Scientist: How does a nanobody grip a patch of exposed aromatic and aliphatic side chains, interspersed with polar groups that are costly to bury? Our target is a DUF192 domain-containing protein from Eubacteriales.

Target: MKEKIYIEGKVVEAYIADTFFKRLTGYMFRKKPHHEAILLKPCNSIHTFFMFFNIDVYLLDENMNVIKKIKNLTPWKILPPMKGVKYVLEVPAT

Starting nanobody, numbered sequentially: QVQLVESGGGLVQTGDSLRLSCAASGRTSGIVVMGWFRQAPGKERELVAAIALFNGSTYYADFAKGRFTISRDNAKNMLYLRMSSLKPEDTAVYYCAALVVEGFGPNPIYKAYWGQGTQVTVSS

Modelled complex:
Amino acid sequence: MKEKIYIEGKVVEAYIADTFFKRLTGYMFRKKPHHEAILLKPCNSIHTFFMFFNIDVYLLDENMNVIKKIKNLTPWKILPPMKGVKYVLEVPAT
Amino acid sequence: QVQLVESGGGLVQTGDSLRLSCAASGRTSGIVVMGWFRQAPGKERELVAAIALFNGSTYYADFAKGRFTISRDNAKNMLYLRMSSLKPEDTAVYYCAALVVEGFGPNPIYKAYWGQGTQVTVSS
Repeated sequence: MKEKIYIEGKVVEAYIADTFFKRLTGYMFRKKPHHEAILLKPCNSIHTFFMFFNIDVYLLDENMNVIKKIKNLTPWKILPPMKGVKYVLEVPAT
Repeated sequence: QVQLVESGGGLVQTGDSLRLSCAASGRTSGIVVMGWFRQAPGKERELVAAIALFNGSTYYADFAKGRFTISRDNAKNMLYLRMSSLKPEDTAVYYCAALVVEGFGPNPIYKAYWGQGTQVTVSS
């Protein structure tokens, strides 16, 4: 399922990762992005293992407000549980 | 907790082959990815190869393609790296790593575990 998400003054179409395996997998194994964006919900921790491109990460509260943006997160990283974060939007970095 | 112990390193000559092993123990049921990283003196740790345990997908860094093979024995919780056609630039400490998922509810927790490393030295 996909949804349009308003973020930073623009609309992105996000694949909704709302199951354990959808959230675990994300952009794993993809040489090129297969989705414009992925919304992990619920989510307060992510990994970039087995990714082949950088992503921008938007950390969101329960109302979809941006708490923080992490630019150009590289593969093979873990962001441990982050306080106040309820959703994570992942967007391939340009 | 997951413990990773590497073995099989040593001093070899250019052109030799070597197999590294990594024994995983502890709460291993949550391991979803395993891999090998290496670090040469004065350099950053870099990925060598990885395997996703839930579907068997493998990845190799460009320098490893055609020379190195990652494999796993699920029954023994062993990860292997077979290295062939070794070169002096392959000299490094080789680390085993695991990505673990803890808590299988709607908010899984990811953790990475690292071994202590095993030295590989390739002489000319």

Colleague: It needs to match both shape and chemistry. All structures and outcomes here come from evaluating computer-modelled interfaces, not from measurement.

Scientist: What happens with binder substitutions V to A at position 32, F to I at 54 and T to N at 58?

Colleague: They are predicted to be neutral, so the starting design remains the baseline. Binder A32 still touches target L24, while position 54 trades target M28 and F29 for L24, perhaps an even exchange. Position 58 loses only a glancing contact.

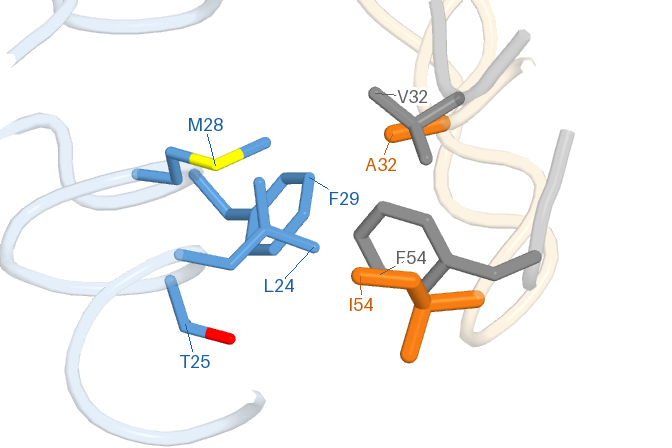
F to I at 54 and V to A at 32 near target L24, M28 and F29, with old side chains gray, new orange and target blue. In every panel, a dashed line is a polar contact in that particular model; some don't hold up in repeat predictions, and the text doesn't count them.

Scientist: And G to L at position 103, P to I at 106 and Y to V at 110?

Colleague: Predicted binding is weaker, with no reliable pose. In the baseline, binder P106 touches target P42 and makes a backbone hydrogen bond to R23, while binder Y110 lies against target L24, S45, I46 and H47. Valine may be too short to replace that ring.

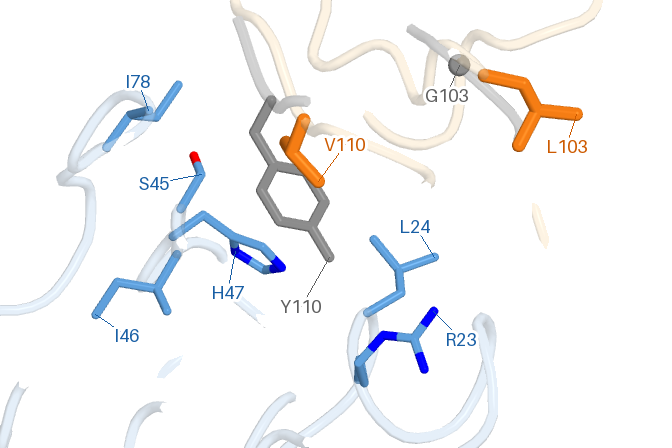
Y to V at 110 and G to L at 103, near target R23, L24 and H47.

Scientist: What about V to T at position 32 with Y to N at 110?

Colleague: This mutant is predicted to bind worse, and its placement is uncertain. Both original side chains touch target L24, which plausibly prefers hydrophobic neighbors to these polar replacements.

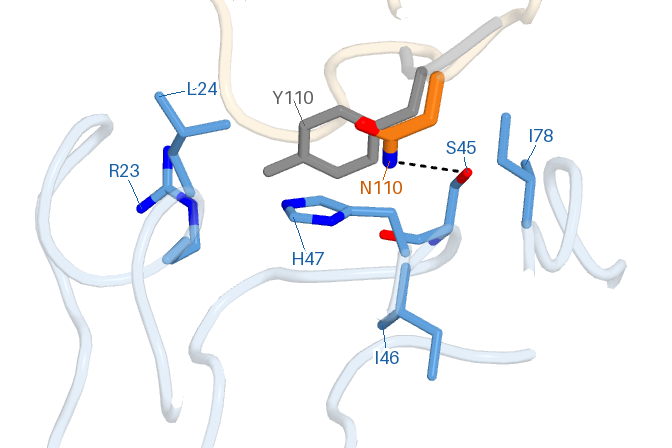
Y to N at 110, near target L24, I46 and H47.

Scientist: Take V to I at position 33, F to L at 54, and Y to M at both 59 and 110.

Colleague: The calculation strongly disfavors them and settles on no dependable pose. Three binder rings disappear, including Y59, which rests on target F50 and F52. Aliphatic replacements may not reproduce that flat packing.

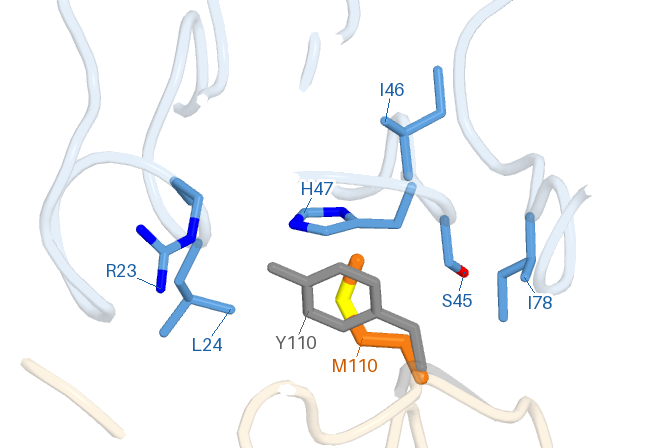
Y to M at 110, overlaid on the earlier pose, near target L24 and H47.

Scientist: How about A to Y at position 50, I to M at 51, I to R at 109 and Y to K at 110?

Colleague: Predicted binding is far weaker. Without a trustworthy pose, I can only infer that tyrosine crowds target F50 and W76, or that the new charges suit target P81 and L24 poorly.

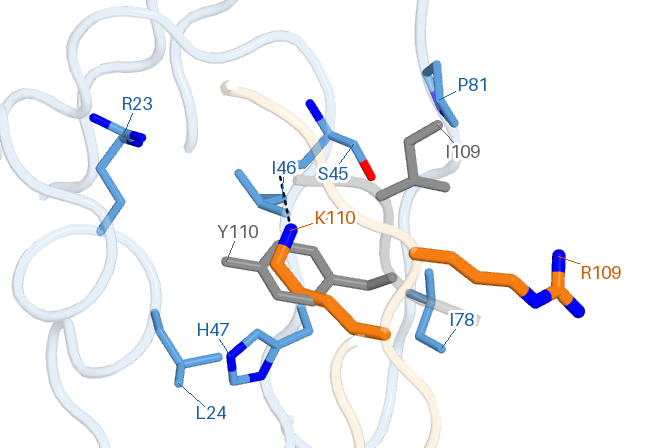
Y to K at 110 and I to R at 109, near target L24, H47 and P81.

Scientist: And A to L at position 50 with G to P at 105?

Colleague: The pair is predicted to be deleterious, leaving the pose unresolved. Leucine might overfill the space beside target F50 and W76, or proline might distort the binder's CDR3 loop where glycine grazes target F20 and R23.

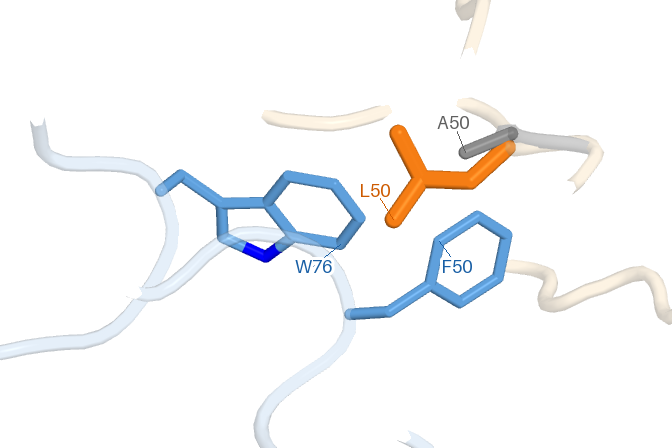
A to L at 50, overlaid on the earlier pose, beside target F50 and W76.

Scientist: What about M to I at position 34, A to V at 52 and Y to W at 59?

Colleague: They are predicted to boost binding, and this mutant becomes the baseline. Binder positions 52 and 59 leave target F50; V52 keeps target F29, and W59 spans target F29 and F52. Binder L47 and A50 also reach F29, so covering that ring may help. Position 34 has no consistent contact either way.

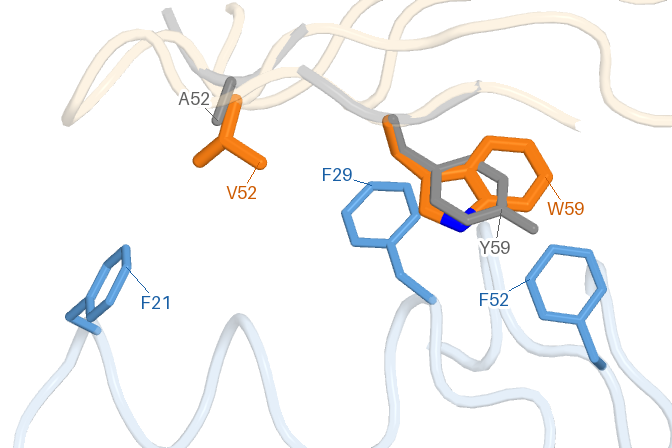
Y to W at 59 and A to V at 52 near target F29 and F52, with the old binder overlaid on the new pose.

Scientist: Consider V to A at position 33 with A to S at 112.

Colleague: Predicted binding is weaker. The positions still touch target F50 and F49, respectively, so their own contacts explain little. Elsewhere, binder P108 loses a backbone hydrogen bond to target S45.

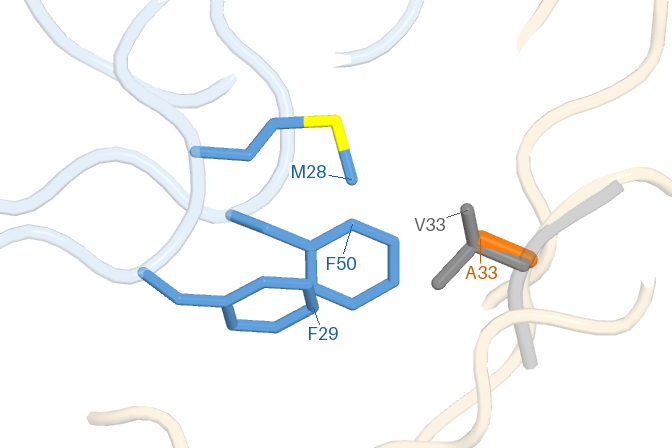
V to A at 33, near target M28, F29 and F50.

Scientist: And F to Y at position 54, L to K at 99, P to V at 106 and A to R at 112?

Colleague: These are predicted to diminish binding greatly, and no credible pose emerges. Binder L99 and A112 both touch target F49 in the baseline, so burying two charges there is a plausible cost.

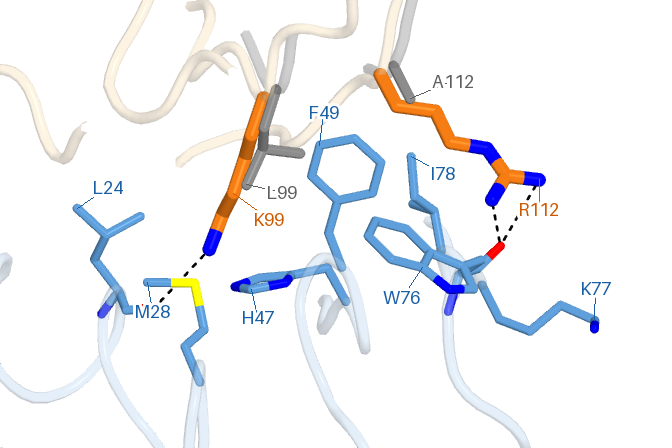
L to K at 99 and A to R at 112, near target H47, F49 and W76.

Scientist: What about V to A at positions 33 and 52, A to V at 97 and A to S at 112?

Colleague: The calculation favors this mutant, making it the baseline. Binder V97 reaches target F49 and F50, where alanine has no steady contact, and binder W114 gains target W76. The other substituted positions keep their partners. Since the substitutions at 33 and 112 are disfavored as a pair, the rescue presumably involves 97, 52 or both.

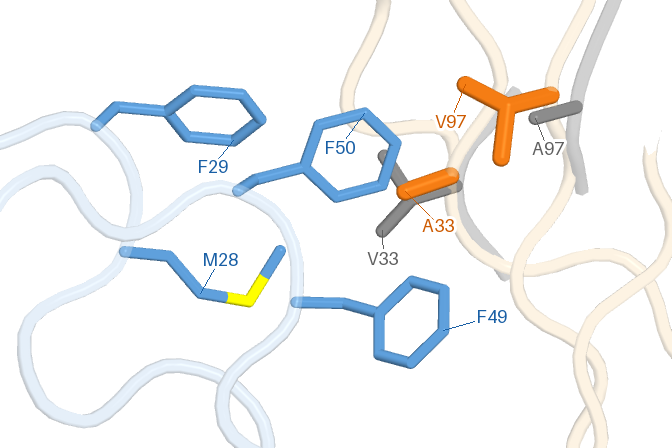
V to A at 33 and A to V at 97, near target F49 and F50.

Scientist: How about F to W at position 104 with Y to A at 110?

Colleague: That mutant is predicted to bind far worse and cannot be placed reliably. Alanine removes the ring contacting target L24, I46, H47 and I78, though extra bulk beside target F20 could also contribute.

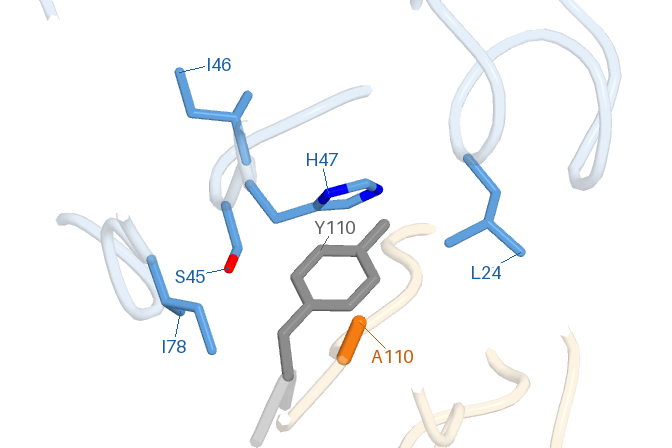
Y to A at 110, near target L24, I46, H47 and I78.

Scientist: And W to V at position 59 with F to I at 104?

Colleague: Predicted binding is stronger, so both enter the baseline. Binder V59 retains target F29 and F52 but lacks tryptophan's hydrogen bond to the F29 backbone; binder I104 retains target F20. Binder Y60 gains a backbone hydrogen bond to target K31, while binder P108 loses one to target S45. Smaller branched side chains may let the surfaces settle together.

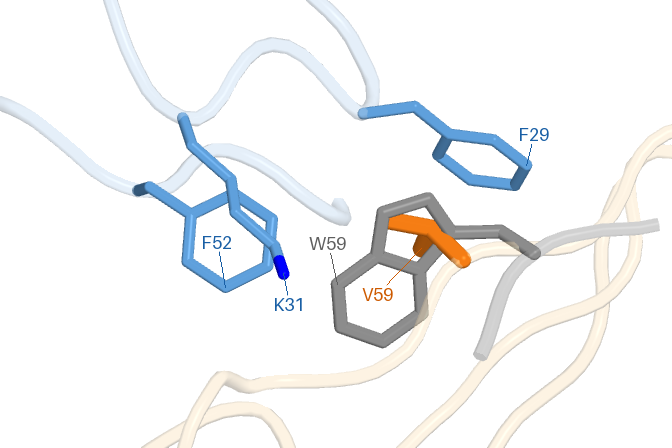
W to V at 59, near target F29, K31 and F52.

Scientist: Take T to I at position 58, L to M at 99, V to I at 101 and G to A at 105.

Colleague: They are predicted to be strongly deleterious. Binder M99 adds target I78, I101 adds target L24, and A105 meets target F20. However, the pose shifts: binder V32 loses target L24, and binder L47 loses target F50 and F52. The added bulk may disrupt better packing elsewhere.

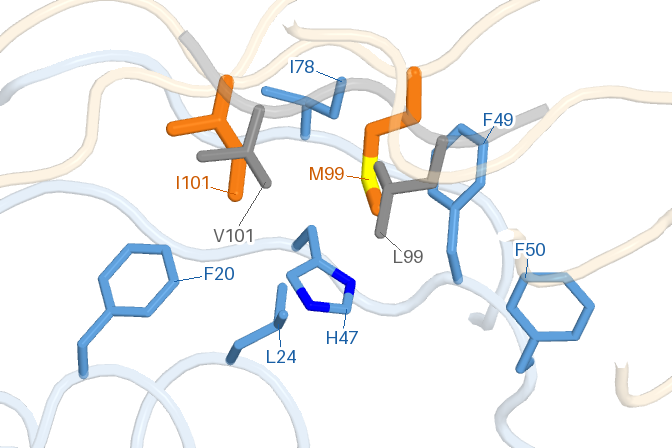
L to M at 99 and V to I at 101, near target F20, L24, F49 and I78.

Scientist: What about S to T at position 57, L to P at 99 and S to K at 112?

Colleague: Predicted binding is much weaker. Binder P99 exchanges target H47 for W76, and binder K112 leaves target F49 to hydrogen-bond with the W76 backbone. Although binder T57 engages target F29, the same V32 and L47 contacts vanish. Lost packing probably outweighs the gains.

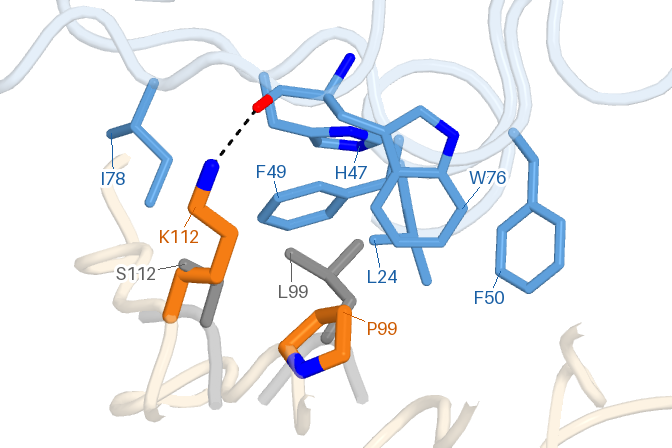
L to P at 99 and S to K at 112, near target H47, F49 and W76.

Scientist: Consider V to Y at position 59, V to A at 97, I to F at 104 and P to A at 108.

Colleague: This mutant is heavily disfavored by the calculation. Position 97 goes from contacting target F49, F50 and W76 to merely brushing F50, and binder Y59 loses target F52. Positions 104 and 108 keep target F20. Thinner coverage of the aromatic patch may be responsible.

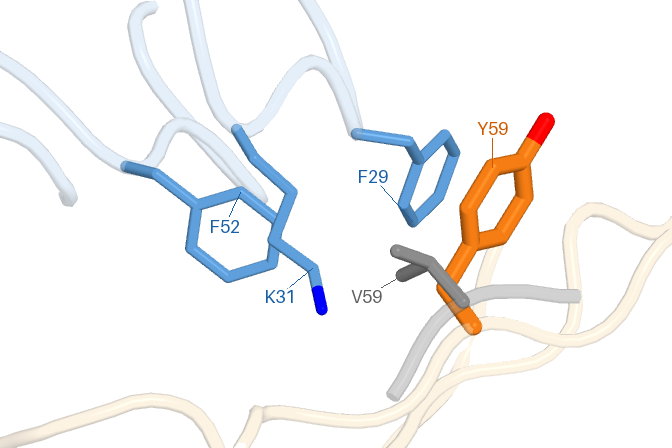
V to Y at 59, near target F29, K31 and F52.

Scientist: And I to M at position 34 with L to M at 99?

Colleague: Together they are predicted to diminish binding sharply. Binder M99 adds target M28 and F50, while position 34 still only grazes F50. Binder N107 loses target N44, and binder W114 loses target F49. Flexible methionines may fit less well than branched side chains, but neither substitution is isolated.

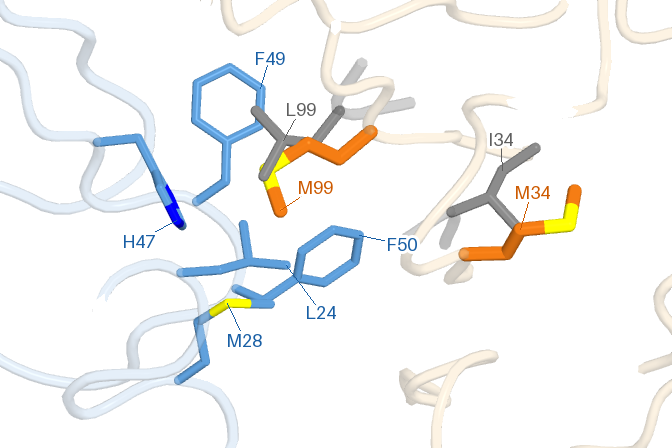
L to M at 99 and I to M at 34, near target M28, H47, F49 and F50.

Scientist: Which design comes out best overall?

Colleague: The current baseline, predicted to bind far better than the start. It carries V to A at position 33, M to I at 34, Y to V at 59, A to V at 97, F to I at 104 and A to S at 112.

Its sequence: QVQLVESGGGLVQTGDSLRLSCAASGRTSGIVAIGWFRQAPGKERELVAAIALFNGSTVYADFAKGRFTISRDNAKNMLYLRMSSLKPEDTAVYYCVALVVEGIGPNPIYKSYWGQGTQVTVSS

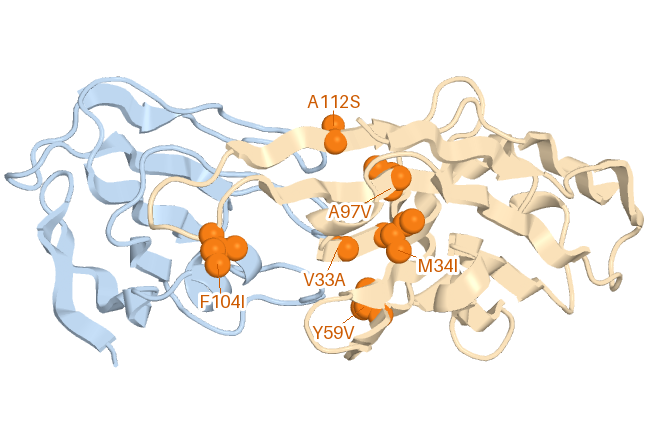
The final complex, with target pale blue, binder pale orange and substituted side chains as orange spheres.

Scientist: So what does this target want?

Colleague: The predictions favor compact, branched hydrophobic side chains against its rings: binder V97 on target F49, F50 and W76, V59 on target F29 and F52, L99 on target H47 and F49, and I104 on target F20. They also favor keeping binder Y110 aromatic and A50 small. Target K31 finds polar partners in the binder's Y60 backbone and a salt bridge with D62.

The calculations disfavor every mutant that replaces binder L99 or Y110, enlarges A50, or adds positive charge near target F49, although each also carries other substitutions. Overall, they favor close fit over simply adding bulk.